Side-chain swaps in a minibinder for the peroxide operon regulator

The surface this minibinder covers on the peroxide operon regulator of Bacillales runs from a helical patch with two tyrosines, across a polar loop and its charged flanking strands, to a second loop holding a valine and a cysteine. All structures and binding effects described here are computed, and none has been measured.

Target sequence: MKSLNLTTQRQAVYDVLRESHDHPTAADIMNRLVEKGYNLAYGTVYNSLRYLTDKQLIRELKLGESASRYDARTDEHQHIICEVCGKVDEVMTEVPEDWAATVAGETNYVIHHAHVVFGGVCPECQIKRKK

Starting binder sequence: GVHYPLDFDNLDALREEVRRMLRDFRSGRASAREIMAFLAGQRPNYSGAMVNVMKDTVFKLLAGLPDDATEAEQDAAVDAAARRLQRAYRRLQ

Structure prediction before any mutation:
Amino acid sequence: MKSLNLTTQRQAVYDVLRESHDHPTAADIMNRLVEKGYNLAYGTVYNSLRYLTDKQLIRELKLGESASRYDARTDEHQHIICEVCGKVDEVMTEVPEDWAATVAGETNYVIHHAHVVFGGVCPECQIKRKK
Amino acid sequence: GVHYPLDFDNLDALREEVRRMLRDFRSGRASAREIMAFLAGQRPNYSGAMVNVMKDTVFKLLAGLPDDATEAEQDAAVDAAARRLQRAYRRLQ
């Protein structure tokens, strides 16, 4: 599936994100667009990210009050966010099917997908917090 | 460079500085780049996660508020941003 009807500006935002493997923030994406020679208004970048997320061409990663991160890979996998430094790591462990079945049984929902974002403290920040 | 004293323990003071960021941006006294650079520069004083929340919250405030937003809509957005910053600070510190 690849039906992309993107304006030039939306395509530029999407392409920068596809080249980014570190789950950038909106501010990071803006800086990378500037580095590539684009002169897009902050509102245009924001609206492009909202459009791409709404169309499920990218994923917005968010946990509570944390900064939104963006990922052009929309395959089902999980994420963990360090609550100290803000980095995002990928979790390759899948959501157990029996947990999803339990949720469906409890709620009577038809479940189409699930995405889990963990919050925690990465090994590097654990060293900084030791006391 | 621009300078916005941030006191996350005083919501009224924090709200006034967030309001100043918005007013500086909308009047042209500060560019979004200058404001984002100021926030990025808080890194020595605050965790990376907190600085990212500062940048994200302010980015969305500056970028998401319509040009024709009323003063009441601006005030509401400023208040929401300041409260988000305070909650994040309490959680991350």
């Amino acid at each position: 599936m690849k039906s992309l009807n993107l304006t030039t500006q939306r395509q530029a935002v999407y392409d920068v994100l596809r080249e980014s493997h570190d789950h950038p923030t909106a501010a990071d994406i803006m800086n990378r667009l500037v580095e590539k020679g684009y002169n897009l208004a902050y509102g245009t970048v924001y609206n492009s990210l909202r459009y791409l997320t709404d169309k499920q061409l990218i994923r917005e990663l968010k946990l509570g009050e944390s900064a939104s991160r963006y990922d052009a890979r929309t395959d089902e996998h999980q994420h963990i966010i360090c609550e100290v430094c803000g980095k995002v790591d990928e979790v390759m462990t899948e959501v157990p099917e029996d947990w999803a079945a339990t949720v469906a049984g409890e709620t009577n929902y038809v479940i189409h997908h699930a995405h889990v974002v963990f919050g925690g403290v990465c090994p590097e920040c654990q060293i900084k917090r030791k006391k | 460079g621009v300078h916005y004293p941030l006191d996350f323990d005083n919501l009224d003071a924090l709200r006034e500085e967030v309001r100043r960021m918005l007013r500086d941006f909308r009047s042209g006294r500060a560019s979004a780049r200058e404001i984002m650079a100021f926030l990025a520069g808080q890194r020595p004083n605050y965790s990376g996660a907190m600085v990212n929340v500062m940048k994200d919250t302010v980015f969305k405030l500056l970028a998401g508020l319509p040009d024709d937003a009323t003063e009441a809509e601006q005030d509401a957005a400023v208040d929401a941003a300041a409260r988000r910053l305070q909650r994040a600070y309490r959680r991350l510190q």

At the start, binder Ala32 and Met36 in helix 2 meet target Tyr42. Helix 3 spans the site, from binder Ala49 beside target Val84 and Cys85 to binder Phe59 and Ala63 beside target Tyr42 and Tyr46. Helix 4 presents arginines to target Glu65 and Glu83. Each mutant is made from, and compared with, the best binder so far, called the working design.

D56N ranks worse than the starting binder. Asp56, in binder helix 3, lies against target Ala67 and hydrogen bonds to the backbone of Ser68. With asparagine there, the complex cannot be modelled confidently. The two side chains are nearly the same size, which suggests that the charged carboxylate, a strong hydrogen-bond acceptor, is what suits this loop.

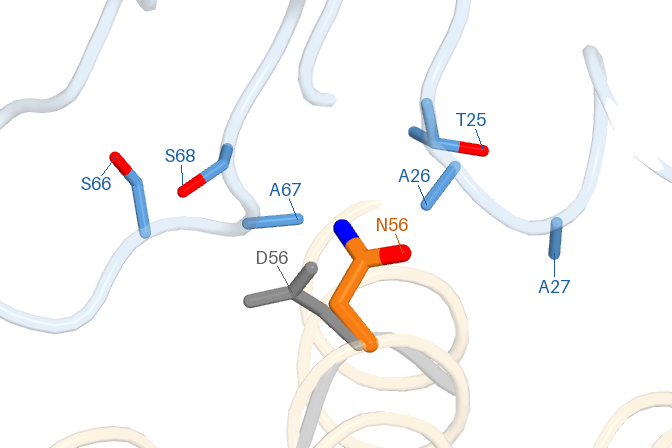
D56N overlaid on the earlier pose near target Ala67 and Ser68, with the old side chain gray, the new one orange and target residues blue. In every panel, a dashed line is a polar contact in that particular model; the text follows the consensus of the predictions, so the two can differ.

R84Y is predicted to bind worse. From helix 4, binder Arg84 hydrogen bonds to the backbone of target Glu65 and Ser66 and forms a salt bridge with Glu65. The mutant has no dependable pose, perhaps because tyrosine lacks both the charge and the spread of donors that arginine offers.

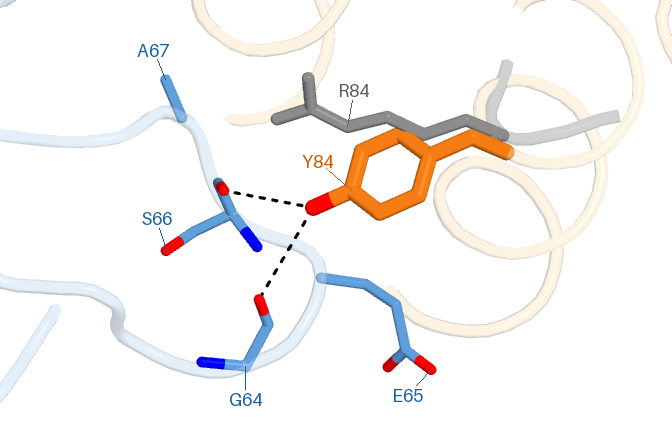
R84Y beside target Glu65 and Ser66.

A63Y scores above the starting binder and becomes the working design. Binder Ala63 already touches target Tyr42 and Tyr46, and the tyrosine keeps those neighbors while reaching Gly43. A glycine leaves room on a helix surface, and the ring probably fills space that a methyl group could not. Elsewhere, binder Ala49 loosens its contact with target Val84.

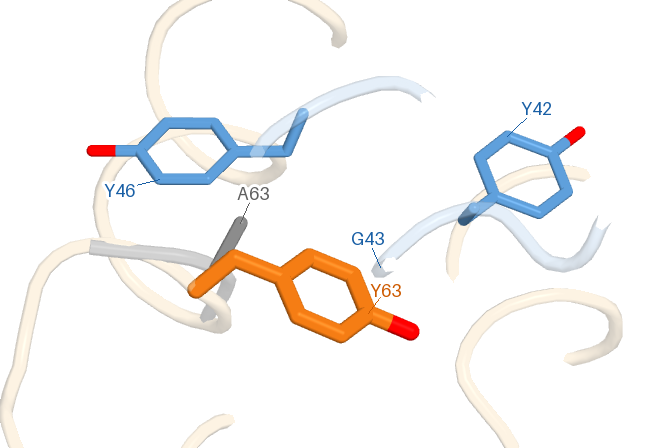
A63Y among target Tyr42, Gly43 and Tyr46, with the old binder overlaid on the new pose.

With A32V+F59H, predicted binding is greatly reduced. Binder Ala32 rests on target Tyr42, and Phe59 sits among Ala26, Tyr42 and Tyr46. The mutant cannot be placed with confidence. Valine adds bulk and histidine adds polarity to the same largely nonpolar patch, and this pair alone cannot separate the two effects.

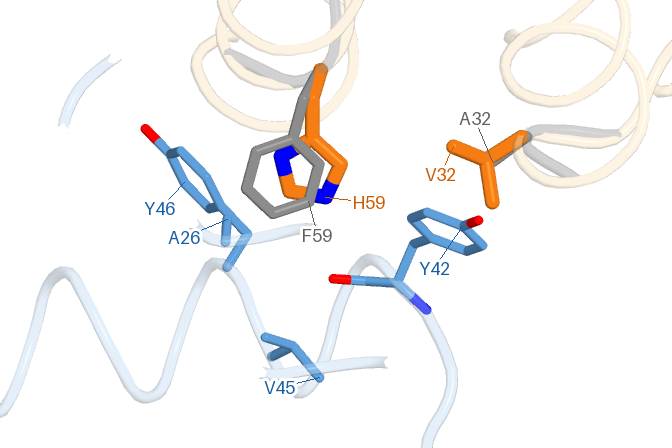
A32V+F59H overlaid on the earlier pose near target Ala26, Tyr42, Val45 and Tyr46.

K60V+R87Y underperforms by a wide margin in silico. Binder Lys60 forms a salt bridge with target Glu60 and a hydrogen bond to Ser68, while binder Arg87 pairs with target Glu65. Each swap removes a positive charge facing an acid, a plausible reason why no reliable complex emerges, though either could be responsible.

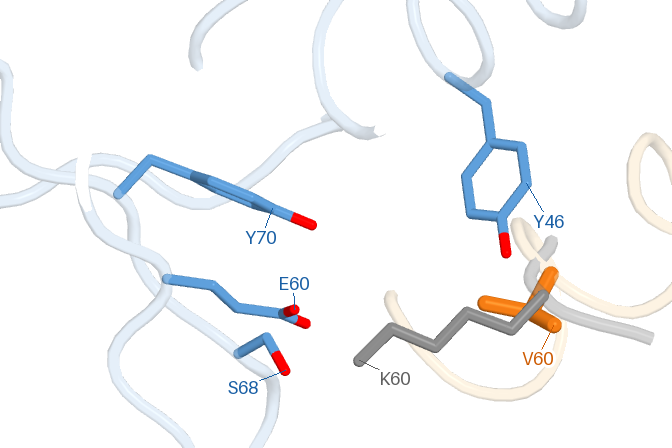
K60V near target Tyr46, Glu60, Ser68 and Tyr70.

F59H on its own ranks far worse. The contacts of binder Phe59 with target Ala26, Tyr42 and Tyr46 give way to an uncertain pose, so this swap needs no help from A32V to cause a large drop. Histidine is aromatic but smaller and more polar, and the pocket seems to need a hydrophobic ring.

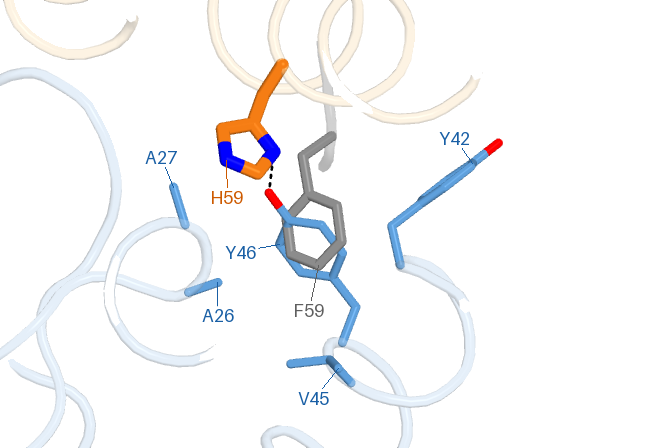
F59H among target Ala26, Tyr42, Val45 and Tyr46.

A49V+N52D is predicted to bind much better, and both swaps join the working design. Binder Ala49 only grazes target Val84, whereas Val49 sits firmly against Cys85. Binder Asp52, like the asparagine before it, makes just a glancing contact with target Ala67 and Arg69. Added nonpolar contact is the visible change, but an acid near Arg69 may also help, and neither swap is tried alone.

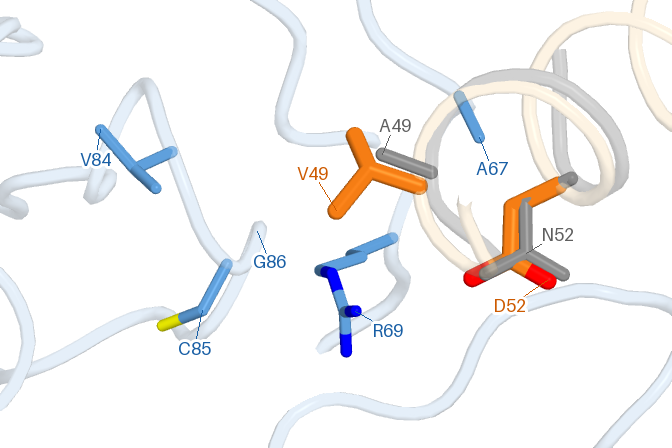
A49V+N52D near target Ala67, Arg69, Val84 and Cys85.

R33Y+D56L scores far below the working design and yields no trustworthy pose. Binder Arg33 only brushes target Tyr42, while Asp56 fits against Ala67 and Ser68 and bonds to the Ser68 backbone. Leucine cannot make that hydrogen bond, so D56L is the likelier cause, although the new tyrosine may contribute.

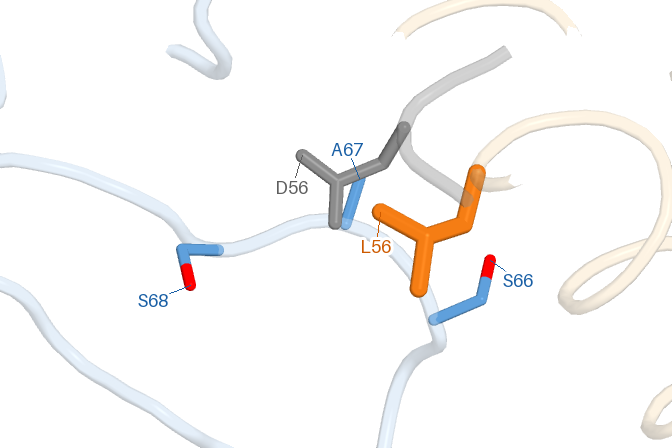
D56L beside target Ser66, Ala67 and Ser68.

For R84K+A88S, predicted binding is sharply reduced. Binder Lys84 keeps the hydrogen bond to the backbone of target Glu65 and forms a salt bridge with its side chain, but lacks arginine's bond to Ser66. Binder Ser88 stays against Glu65, as the alanine did, and adds a hydrogen bond to its backbone. Losing Ser66 may matter, but these mostly reasonable contacts do not explain so large a drop.

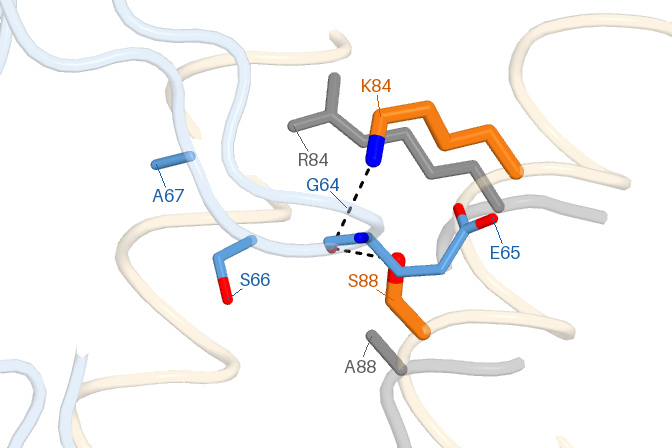
R84K+A88S beside target Glu65 and Ser66.

D56E+R91E ranks much worse, with its placement left in doubt. Glutamate keeps the charge of binder Asp56 but is a methylene longer, which may spoil the fit to the backbone of target Ser68. In helix 4, binder Arg91 forms a salt bridge with target Glu65, and reversing its charge would be expected to repel that residue. Either could account for the result.

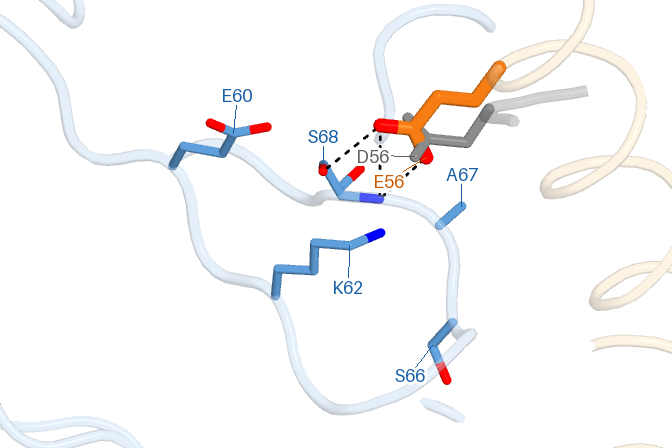
D56E near target Glu60, Lys62, Ala67 and Ser68.

A32V+V53D is predicted to bind far worse. Binder Ala32 touches target Tyr42, and binder Val53 leans on target Ser66. No convincing pose is found for the mutant. Aspartate puts a charge into a close contact not far from target Glu65, which could be costly, but the extra bulk of Val32 is also a candidate.

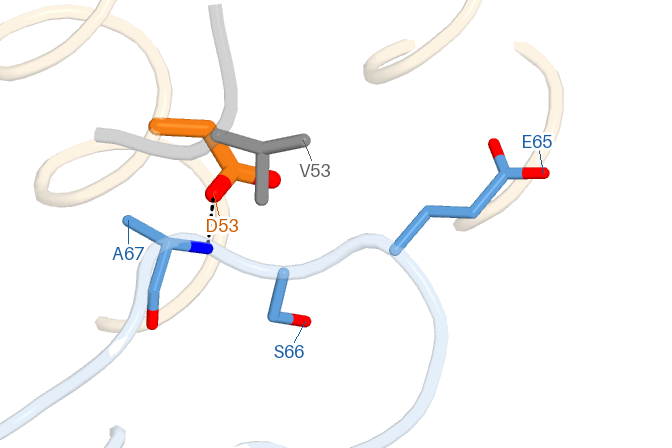
V53D near target Glu65, Ser66 and Ala67.

A32V+R84H heavily underperforms in silico and gives no settled complex. Histidine is shorter than arginine and mostly neutral, so it is unlikely to reproduce the bonds from binder Arg84 to the backbone of target Glu65 and Ser66. The share due to A32V, next to target Tyr42, remains unknown.

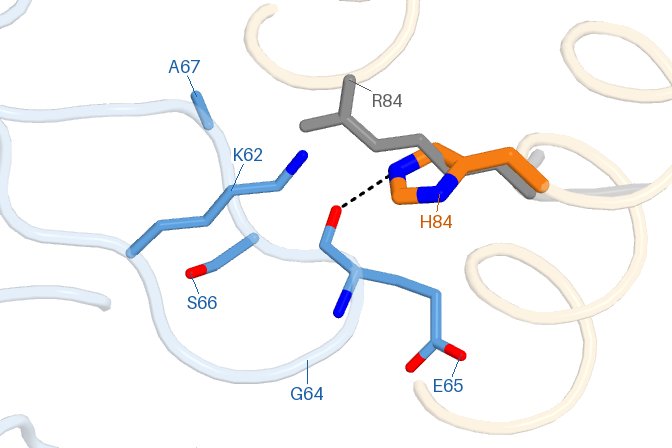
R84H near target Lys62, Glu65 and Ser66.

K60L+R84K scores well below the working design, and the pose is unreliable. Leucine would relieve the like-charge approach of binder Lys60 to target Lys62, but it forfeits the salt bridge to target Glu60 and the hydrogen bond to Ser68. The loss also of binder Arg84, which bonds to the Glu65 and Ser66 backbone, prevents blaming either swap alone.

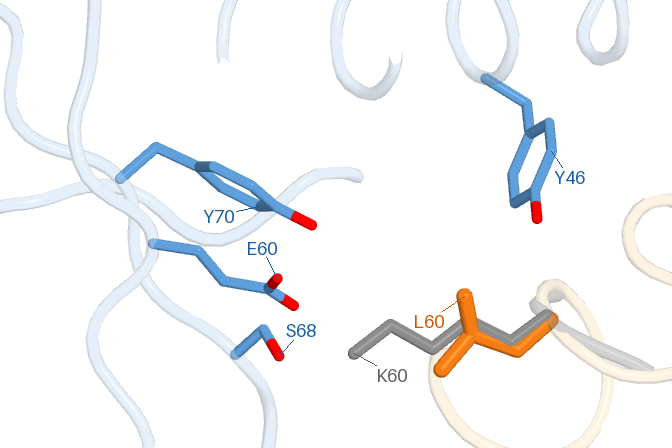
K60L overlaid on the earlier pose near target Tyr46, Glu60, Ser68 and Tyr70.

With K55Q+Y63F, predicted binding is improved, and the pair is carried into the working design. Binder Phe63 covers target Tyr42, Gly43 and Tyr46 just as the tyrosine did, so the hydroxyl appears dispensable. Binder Gln55 makes a lighter contact with target Ala27 than the lysine did. Elsewhere, binder Asp52 gains a salt bridge to target Arg69, and binder Phe59 reaches target Val45. The benefit may come from this resettling and cannot be assigned to one swap.

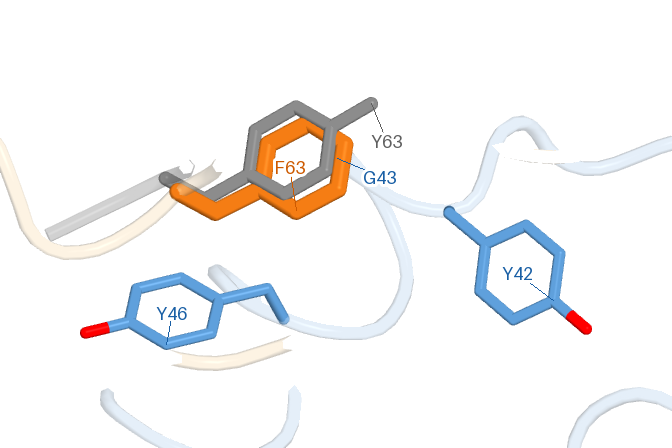
Y63F among target Tyr42, Gly43 and Tyr46.

A32I ranks worse than the working design. Isoleucine still contacts target Tyr42, as binder Ala32 does, but binder Phe59 loses touch with target Val45. The larger, branched side chain may nudge the binder out of its closest fit, a reading consistent with the mutants that carry A32V.

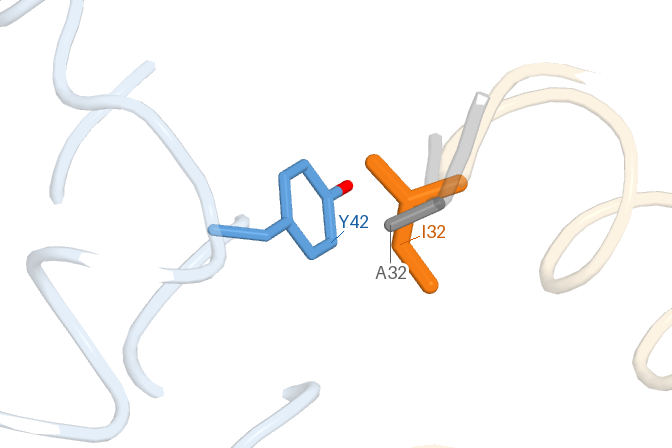
A32I beside target Tyr42.

D56N+R91L is predicted to bind much worse. Binder Asp56 bonds to the backbone of target Ser68, and Arg91 now forms salt bridges with target Glu65 and Glu83. The mutant is not confidently positioned. D56N was unfavorable by itself in the starting binder, and removing the arginine's charge plausibly adds to the cost.

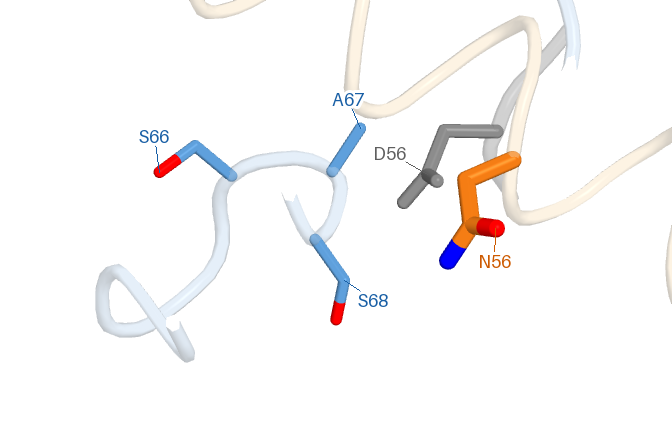
D56N beside target Ser66, Ala67 and Ser68.

R84Y+L92Q scores far below the working design, without a credible pose. Binder Leu92 lies at the fringe of target Glu83 and Val84, so it has little contact to lose. The backbone bonds from binder Arg84 to target Glu65 and Ser66 seem the more important loss, in keeping with R84Y alone, though an effect of glutamine cannot be excluded.

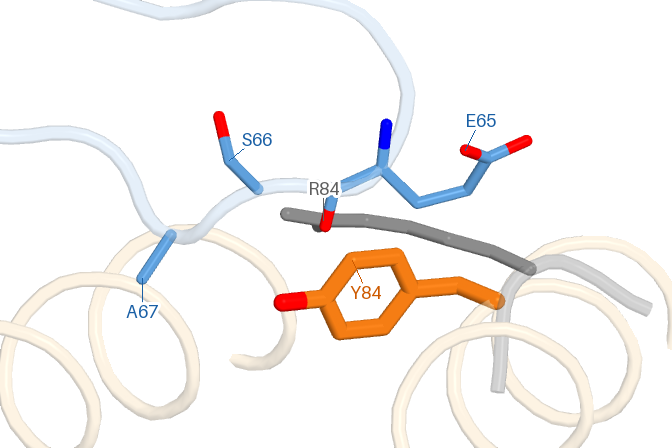
R84Y overlaid on the earlier pose near target Glu65, Ser66 and Ala67.

F59K reduces predicted binding severely. Binder Phe59 nestles among target Ala26, Tyr42, Val45 and Tyr46, and with lysine the arrangement of the complex becomes uncertain. A flexible, charged chain probably cannot replace a ring in this nonpolar pocket, which agrees with the result for histidine.

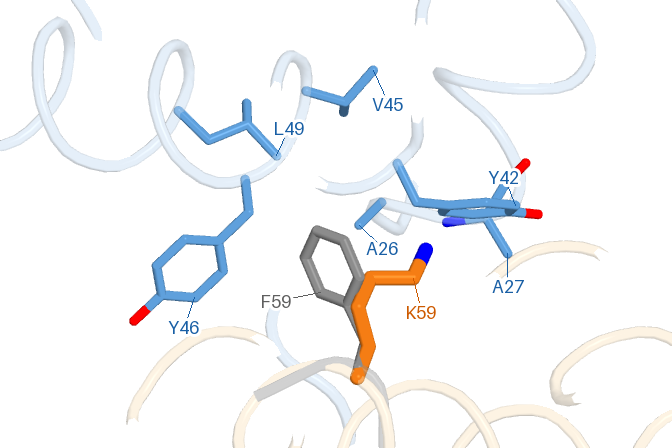
F59K overlaid on the earlier pose near target Ala26, Tyr42, Val45 and Tyr46.

M36V+F63M underperforms the working design in silico. Binder Val36 keeps methionine's contact with target Tyr42. Binder Met63 still touches Tyr42 and Tyr46 but misses Gly43, and binder Phe59 trades target Val45 for Met30. A flat ring may cover this patch better than a thin chain, although the shorter residue at binder position 36 could also be responsible.

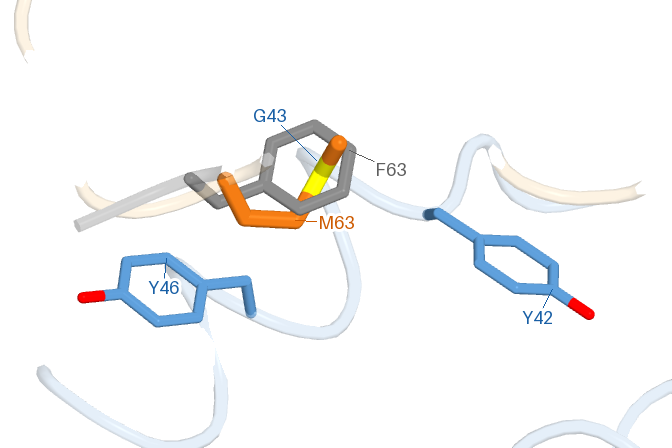
F63M among target Tyr42, Gly43 and Tyr46.

The best design overall is the one reached with K55Q+Y63F. It differs from the start by A49V+N52D+K55Q+A63F, is predicted to bind far better, and has a confidently modelled interface.

Final binder sequence: GVHYPLDFDNLDALREEVRRMLRDFRSGRASAREIMAFLAGQRPNYSGVMVDVMQDTVFKLLFGLPDDATEAEQDAAVDAAARRLQRAYRRLQ

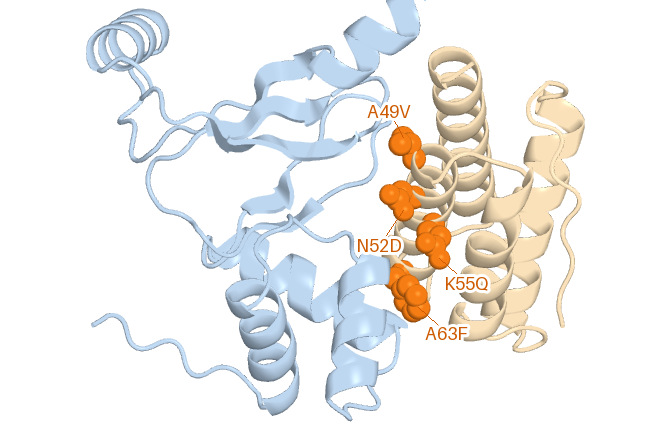
The final complex, with the target pale blue, the binder pale orange and the side chains that differ from the start as orange spheres.

On the target's tyrosine patch, the predictions favor hydrophobic rings from binder helix 3: phenylalanine at position 59 for target Ala26, Tyr42, Val45 and Tyr46, and phenylalanine or tyrosine at position 63 to reach Gly43. They disfavor histidine or lysine at 59, and prefer alanine to isoleucine at binder position 32, next to Tyr42.

Along the target's polar loop, they favor binder Asp56 against the Ser68 backbone and binder Arg84 against the backbone of Glu65 and Ser66. Every mutant that alters either ranks worse, even with chemically similar replacements, so both are best retained. Binder Lys60 facing target Glu60, binder Arg87 and Arg91 facing target Glu65 and Glu83, and binder Val53 on target Ser66 also look worth keeping, though that evidence comes only from paired swaps.

Toward target Cys85 and Arg69, the predictions favor binder Val49 and Asp52 as a pair, and Gln55 is favored in company with Phe63. Overall they point to nonpolar coverage of the tyrosine patch and Cys85, with well-fitted charged side chains between, and away from putting polar groups in the Phe59 pocket or removing the positive charges that face the target's glutamates.